# Sequence changes in a minibinder against ribose-5-phosphate isomerase

The target is ribose-5-phosphate isomerase from Bacillariophyta.

Target sequence: MIKILLGCDGFGEDLKNAIKTYLLSHNNKQYEVIDYGCCEYYKASATVATELKKLLERNETAFGMLFCGTGMGVSIIANKFEGISAATCENERAVRCARAISDANILCLGGKFTSSEDGIKMADAFLEQEFVQPPKSSEVSTPEWWSEDVENFLKTSKEGIAQVLAAQK

Starting binder sequence: SRKETLKEMKEMLQKIIDESDDEFDKDMKIQAKVAMDFLKKMVEKGDNYDPRDLKIALTLLENAEKQKKKGSKYDFSELIELAKKLQ

Predicted starting complex, target first:
């Protein structure tokens, strides 16, 4: 069971609803979709980030998806929350890299930039792609620069990131 | 041909939407509109369409058929069968 937390502002609502309807139509997948509705982008972002953090602290498999006009405001706010790695993405390659390289746990999309069909494919990619696994699909080839050296760096980089963030206190 | 079948599927869905829109609830309207967006993209791509587009469109159409109200005048079954033949 994968929990998927959704939130949006008015500019992202149509895209959120298209993706929500698609996620709920999966007969083969066990998604629990929790839709926090539509409000100001910073409130939507704070709600999803806060609730996702709680789930992750309980070791649950969970992700967030936030939708506003450009996707930028929601990611900026969400990233102020400890344990949240929100990524604004404009195409499938970016989504797969956000997961594969950065271990993003919130996908941020802009309703002004992303069509429903592209957003649905990006949501699938976000939920399918794993950390440190080559970012690829039928339409996205593995990047030429992807190698075992990159994979080894990514495996060790999480500790370095945690140390840098801890030192900021 | 695959492109001719995709065009037939697009036309079938458009006819269902045109004839049945007043029976559609909000979720059905979203499913039909999104499935149409995928079909239009596939027709545009022709033989180079992404197989995932067909799978997603089929998922939406199957769910729409499963959720339709008892006594509805519309039917996605033939469209679903054409989509399955292309897979």
């Amino acid at each position: 069971m994968i929990k998927i937390l959704l939130g949006c502002d008015g500019f992202g609502e149509d895209l959120k609803n298209a993706i929500k309807t698609y996620l709920l139509s999966h007969n083969n997948k066990q998604y629990e979709v929790i839709d926090y509705g539509c409000c100001e982008y910073y409130k939507a972002s704070a709600t999803v980030a806060t609730e996702l953090k709680k789930l992750l602290e309980r070791n649950e498999t969970a992700f967030g998806m936030l939708f506003c006009g450009t996707g930028m405001g929601v990611s900026i706010i969400a990233n102020k929350f400890e344990g949240i790695s929100a990524a604004t993405c404009e195409n499938e390659r970016a989504v797969r890299c956000a997961r594969a390289i950065s271990d993003a746990n919130i996908l941020c999309l802009g309703g002004k930039f992303t069509s429903s069909e592209d957003g649905i494919k990006m949501a699938d990619a976000f939920l399918e792609q794993e950390f440190v696994q080559p970012p690829k699909s039928s339409e996205v080839s593995t990047p030429e620069w992807w190698s075992e050296d990159v994979e080894n760096f990514l495996k060790t980089s999480k500790e370095g990131i945690a140390q840098v963030l801890a030192a900021q206190k | 041909s695959r492109k001719e079948t995709l065009k037939e599927m697009k036309e079938m869905l458009q006819k269902i939407i045109d004839e049945s829109d007043d029976e559609f609830d909000k979720d059905m309207k979203i499913q039909a509109k999104v499935a149409m967006d995928f079909l239009k993209k596939m027709v545009e791509k022709g033989d180079n369409y992404d197989p995932r587009d067909l799978k997603i469109a089929l998922t939406l159409l199957e769910n729409a058929e499963k959720q339709k109200k008892k006594g509805s005048k519309y039917d996605f079954s033939e469209l679903i069968e054409l989509a399955k033949k292309l897979q």

All structures and changes in binding described here are predicted, and none has been measured.

1. The first mutant changes binder aspartate 50 to valine, isoleucine 56 to tyrosine and leucine 60 to threonine. Asp50, in a loop, forms a salt bridge with target Lys121 and a hydrogen bond with Ser138. On helix 3, Ile56 and Leu60 both lie against target Tyr22, and Ile56 also meets Ile120. The combination is expected to hurt binding greatly. No reliable complex emerges, so disrupted packing around Tyr22 is only a possible cause.

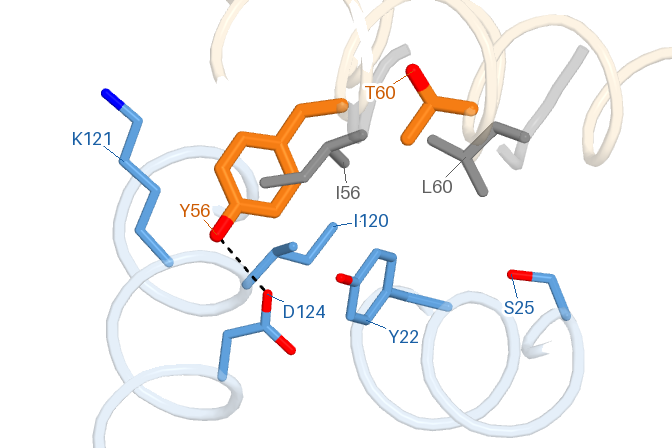
Isoleucine 56 to tyrosine and leucine 60 to threonine near target Tyr22 and Ile120, with old side chains gray, new ones orange and target residues blue. These views use one predicted model apiece and draw its polar contacts as dashes; some don't hold up in repeat predictions, and the text doesn't count them.

2. Binder lysine 41 changes to proline and leucine 60 to tyrosine. Lys41, on helix 2, rests on target Glu117 and pairs with Asp118, while Leu60 touches Tyr22. These changes are expected to hurt severely, and the binder cannot be placed with confidence. Proline removes the positive charge and may distort the helix, although its effect cannot be separated from that of the tyrosine.

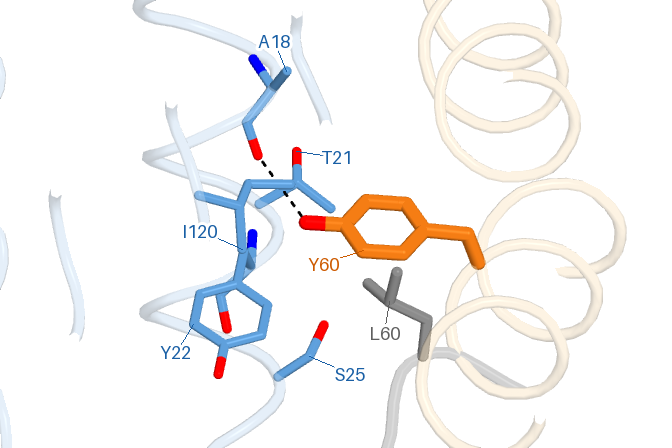
Leucine 60 to tyrosine near target Thr21, Tyr22 and Ser25.

3. The binder's lysine 41 changes to histidine and aspartate 50 to tyrosine. The old residues form salt bridges with target Asp118 and Lys121, respectively. The pair is expected to hurt greatly. His41 still touches target Glu117 and Tyr50 lies on Glu139, but both bridges disappear, as do the hydrogen bonds to Ser138. These combined polar losses may account for the result.

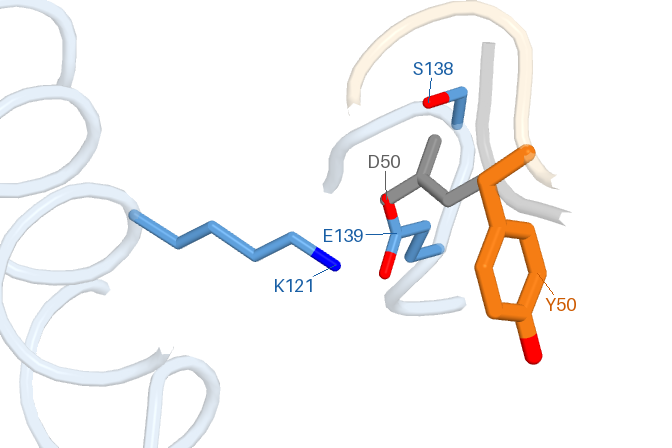
Aspartate 50 to tyrosine beside target Lys121, Ser138 and Glu139.

4. On binder helix 2, aspartate 37 changes to glycine and lysine 41 to arginine. Asp37 sits near the like-charged target Glu117, and Lys41 pairs with Asp118. Together the changes are expected to help, and this mutant becomes the parent sequence, on which further changes are made. Arg41 keeps the salt bridge and adds a hydrogen bond to target Ser115, while Gly37 hardly reaches Glu117. Reduced repulsion, the added bond or both could be responsible.

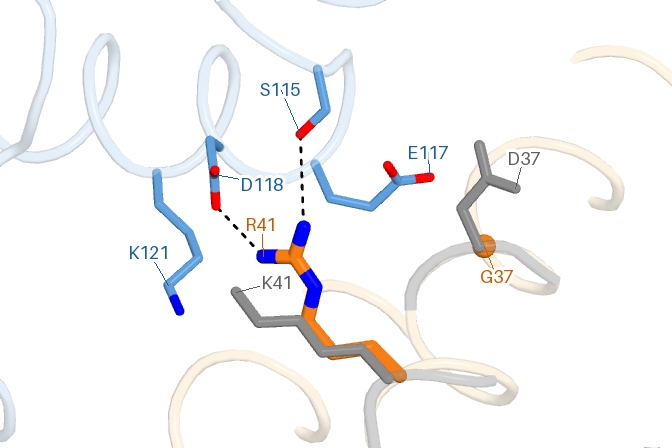
Lysine 41 to arginine and aspartate 37 to glycine, with target Ser115, Glu117 and Asp118.

5. Threonine 59 changes to arginine and asparagine 63 to alanine, at two binder helix 3 positions that touch target Ser25. This is expected to help, and both changes enter the parent sequence. Ala63 retains its contact, while Arg59 extends across target Tyr22, Ser25 and His26. The longer side chain plausibly covers more surface, but neither change is tested alone.

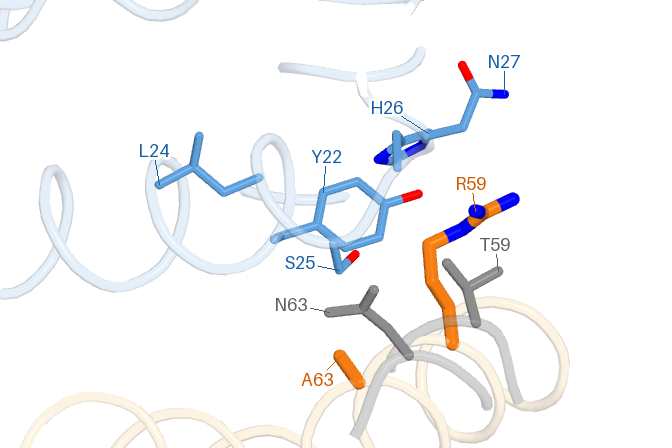
Threonine 59 to arginine and asparagine 63 to alanine, with target Tyr22, Ser25 and His26.

6. This mutant changes binder isoleucine 56 to arginine and leucine 60 to proline. Both old residues contact target Tyr22, and Ile56 also contacts Ile120. The changes are expected to hurt. Arg56 gains a salt bridge with target Asp124 but approaches the positive Lys121, which loses its bridge to binder Asp50. A charge on a nonpolar patch and a proline within a helix probably cost more than new ion pairs return.

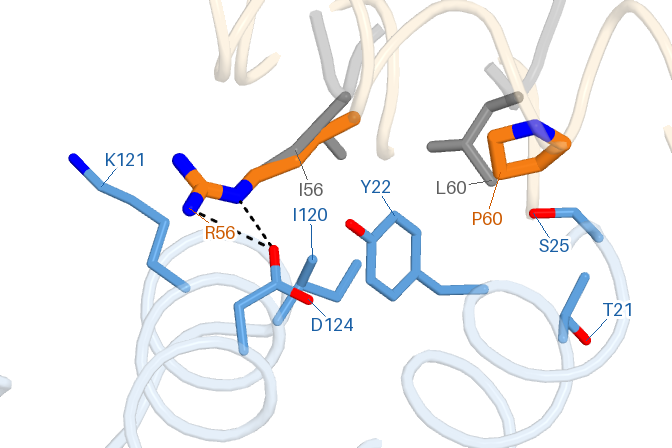
Isoleucine 56 to arginine and leucine 60 to proline near target Tyr22, Ile120, Lys121 and Asp124.

7. Binder arginine 41 changes to glutamine and alanine 63 to glycine. Arg41 engages target Ser115, Glu117 and Asp118, and Ala63 rests on Ser25. The substitutions are expected to hurt badly. Gln41 keeps only the Glu117 contact, and Gly63 scarcely meets Ser25. Loss of the Asp118 salt bridge is a likely contributor, and glycine may also loosen helix 3.

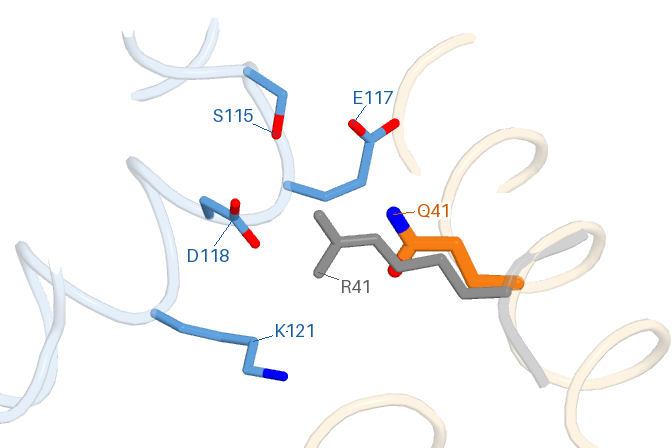
Arginine 41 to glutamine beside target Ser115, Glu117 and Asp118.

8. Aspartate 50 changes to lysine and arginine 52 to glutamine in the binder. Asp50 pairs with target Lys121, Arg52 pairs with Glu92 and Glu139, and both form hydrogen bonds with Ser138. Replacing them is expected to hurt. Lys50 merely lies against target Glu139, and Gln52 against Lys121. The loss of the charged network probably outweighs the removal of nearby repulsions.

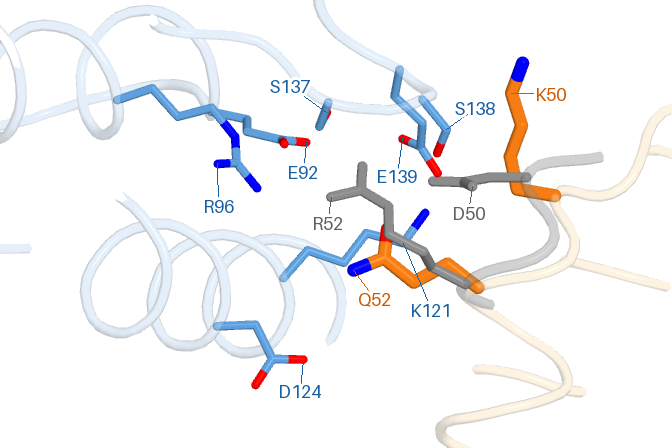
Arginine 52 to glutamine and aspartate 50 to lysine, with target Glu92, Lys121, Ser138 and Glu139.

9. The binder changes are glycine 37 to lysine, aspartate 50 to threonine and leucine 60 to tyrosine. On the target, Gly37 grazes Glu117, Asp50 engages Lys121 and Ser138, and Leu60 meets Tyr22. The set is expected to hurt greatly. No dependable binding arrangement is found, so contacts cannot explain the result.

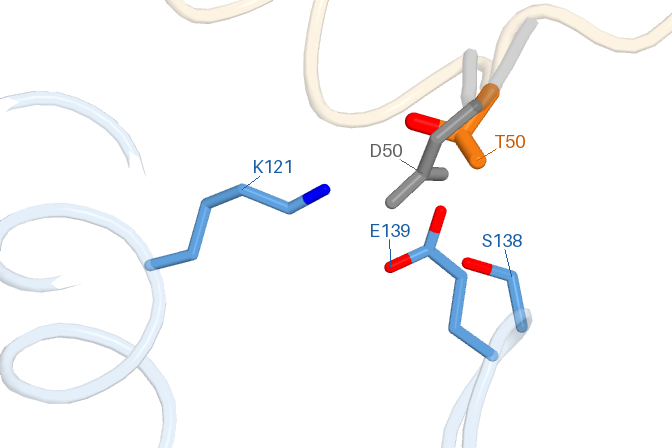
Aspartate 50 to threonine, overlaid on the parent's pose, near target Lys121, Ser138 and Glu139.

10. Binder valine 34 changes to arginine, glycine 37 to arginine and arginine 59 to leucine. Val34 lightly contacts target Ala18, Ser116, Glu117 and Ile120, Gly37 grazes Glu117, and Arg59 spans Tyr22, Ser25 and His26. Jointly the changes are expected to hurt severely. The binder's placement is uncertain, perhaps because two long side chains cannot fit where helix 2 approaches the target.

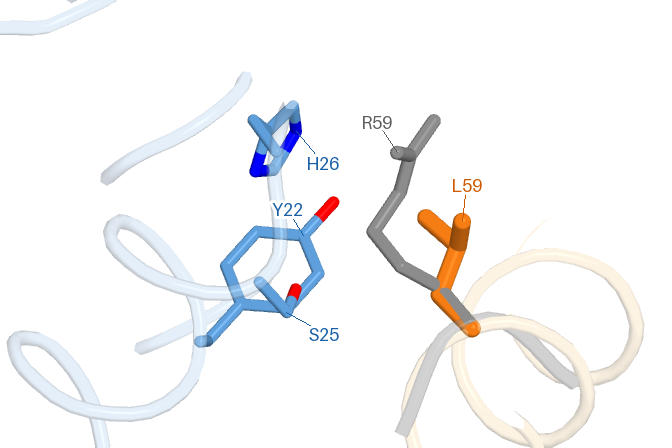
Arginine 59 to leucine, overlaid on the parent's pose, near target Tyr22, Ser25 and His26.

11. This mutant changes binder glycine 37 to tyrosine and arginine 59 to asparagine. Gly37 sits by target Glu117, and Arg59 covers Tyr22, Ser25 and His26. The pair is expected to hurt greatly. The binder docks differently, with Tyr37 against target Tyr22, Ile120 and Lys121 and Asn59 making no lasting contact. The shift suggests that the original arrangement has little room for a ring at position 37.

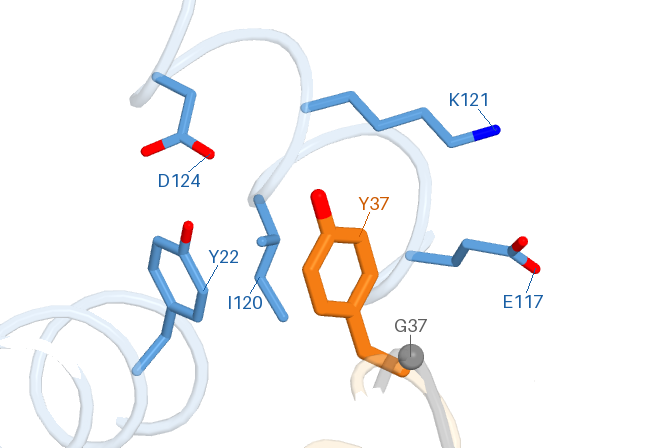
Glycine 37 to tyrosine, with the parent overlaid on the new pose, near target Tyr22, Ile120 and Lys121.

12. Binder isoleucine 30 changes to aspartate, glutamine 31 to tyrosine and aspartate 50 to phenylalanine. On the target, Ile30 touches Asn17, Ala18 and Thr21, Gln31 touches Thr21, and Asp50 engages Lys121 and Ser138 beside the like-charged Glu139. The combination is expected to help and becomes the parent sequence. Tyr31 lies across target Thr21, Leu24 and Ser25 and forms a hydrogen bond with the Leu24 backbone. Phe50 rests on target Glu139, and binder Val34 settles against Thr21, which Asp30 only brushes. Broader packing and less repulsion may offset the lost Lys121 bridge and hydrogen bonds to Ser115 and Ser138, though no change can be credited alone.

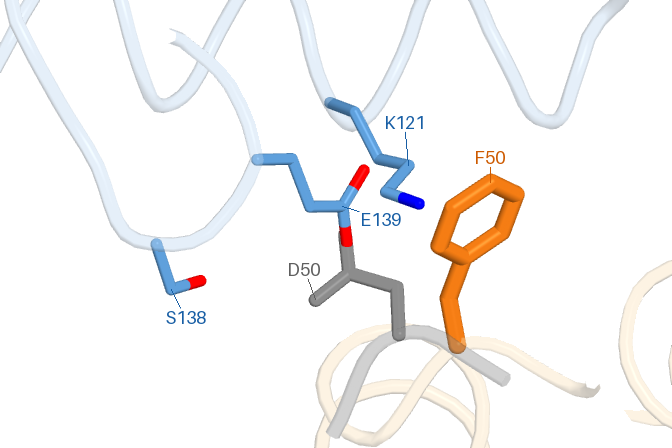
Aspartate 50 to phenylalanine beside target Lys121, Ser138 and Glu139.

13. The binder's arginine 41 changes to asparagine and arginine 59 to glutamate. Arg41 touches target Glu117 and pairs with Asp118, while Arg59 lies along Tyr22, Ser25 and His26. These changes are expected to hurt. Both new residues make only glancing contact, and binder Phe38 separates from target Lys121. The shorter side chains probably lack the reach, and at position 41 the charge, that arginine supplies.

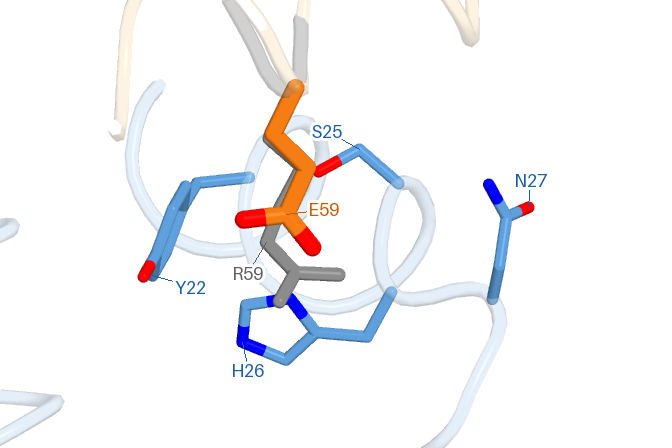
Arginine 59 to glutamate near target Tyr22, Ser25 and His26.

14. Binder tyrosine 31 changes to glutamine, glycine 37 to lysine and arginine 59 to isoleucine. Tyr31 and Arg59 cover the target surface from Thr21 to His26, and Gly37 grazes Glu117. The set is expected to hurt badly and yields no reliable complex. Earlier parent sequences tolerate Gln31, so the other changes probably contribute to the loss.

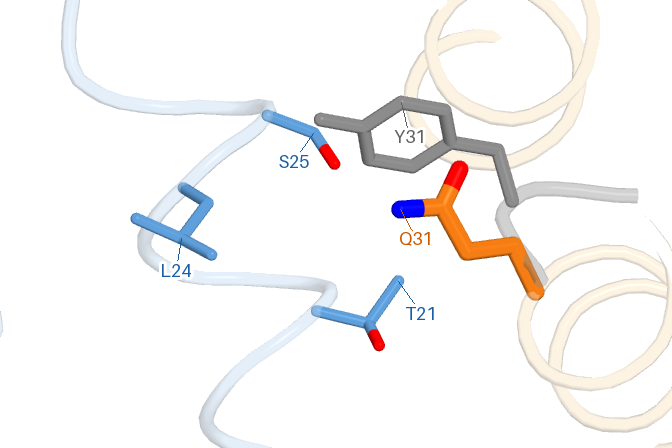
Tyrosine 31 to glutamine beside target Thr21, Leu24 and Ser25.

15. Lysine 10 changes to glutamate in binder helix 1, glycine 71 to lysine in a loop, and serine 77 to aspartate in helix 4. None of the old residues consistently touches the target. The changes are expected to make little difference and are not retained. The new residues also stay clear of the interface, which probably explains the neutral result.

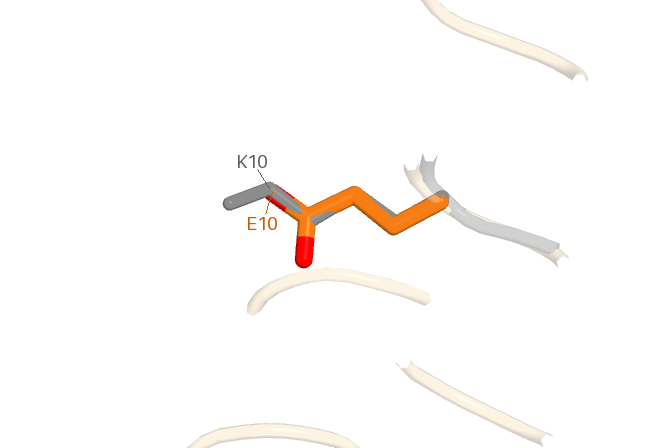
Lysine 10 to glutamate, with no target residue near enough to draw.

16. Binder tyrosine 31 changes to leucine and phenylalanine 38 to tyrosine. Tyr31 contacts target Thr21, Leu24 and Ser25, while Phe38 sits against Glu117, Ile120 and Lys121. The pair is expected to hurt greatly, leaving the binder without a well-defined position. Leucine cannot supply the side-chain hydrogen bond to Leu24, and a hydroxyl at position 38 may fit poorly, but the two effects are not separated.

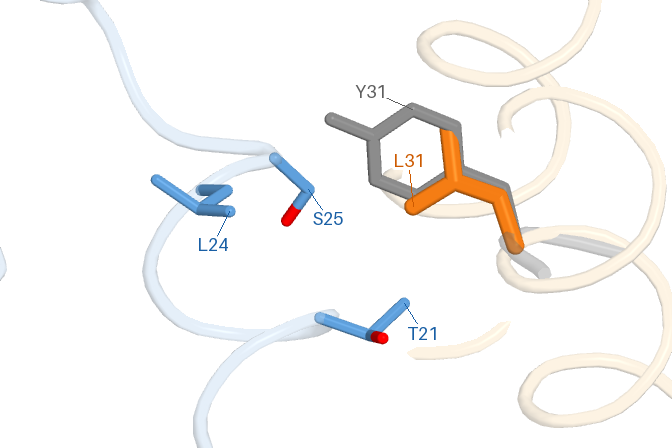
Tyrosine 31 to leucine, overlaid on the parent's pose, near target Thr21, Leu24 and Ser25.

The best design is mutant 12, which also carries the changes from mutants 4 and 5. Its interface is modelled with confidence, and it is predicted to bind far better than the starting binder.

Final binder sequence: SRKETLKEMKEMLQKIIDESDDEFDKDMKDYAKVAMGFLKRMVEKGDNYFPRDLKIALRLLEAAEKQKKKGSKYDFSELIELAKKLQ

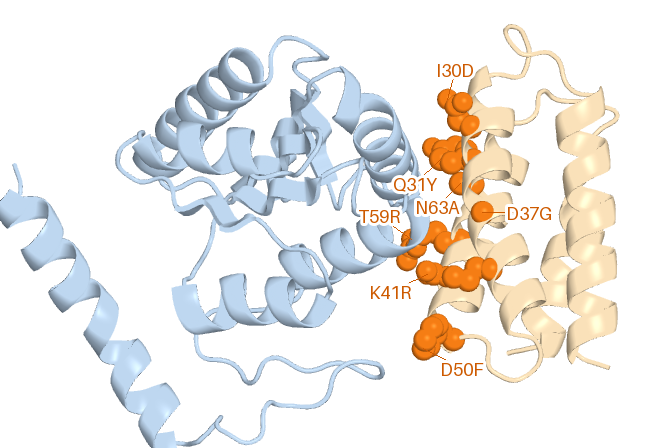
The final complex, with the target pale blue, the binder pale orange and side chains that differ from the start shown as orange spheres.

The predictions favor broad coverage of the target surface from Thr21 to His26, provided by binder tyrosine at 31 and arginine at 59, with alanine sufficient at 63. They also favor nonpolar residues at the center: binder Val34 by target Thr21, and binder Phe38, Ile56 and Leu60 over target Tyr22 and Ile120. Complementary charges surround this patch, pairing binder Arg41, Arg52 and Asp53 with target Asp118, Glu92 and Lys121, respectively. Glycine is preferred at binder position 37. Position 50 accepts phenylalanine alongside the changes at 30 and 31, although mutants carrying other replacements there fare worse.

The predictions disfavor bulky residues at binder position 37, even positive ones that might complement target Glu117. They also disfavor loss of positive charge at 41 or 52, shorter side chains at 31 or 59, more polar residues in the central patch, and proline in the contacting helices. Every mutant combines several changes, so each preference for a single position remains an inference.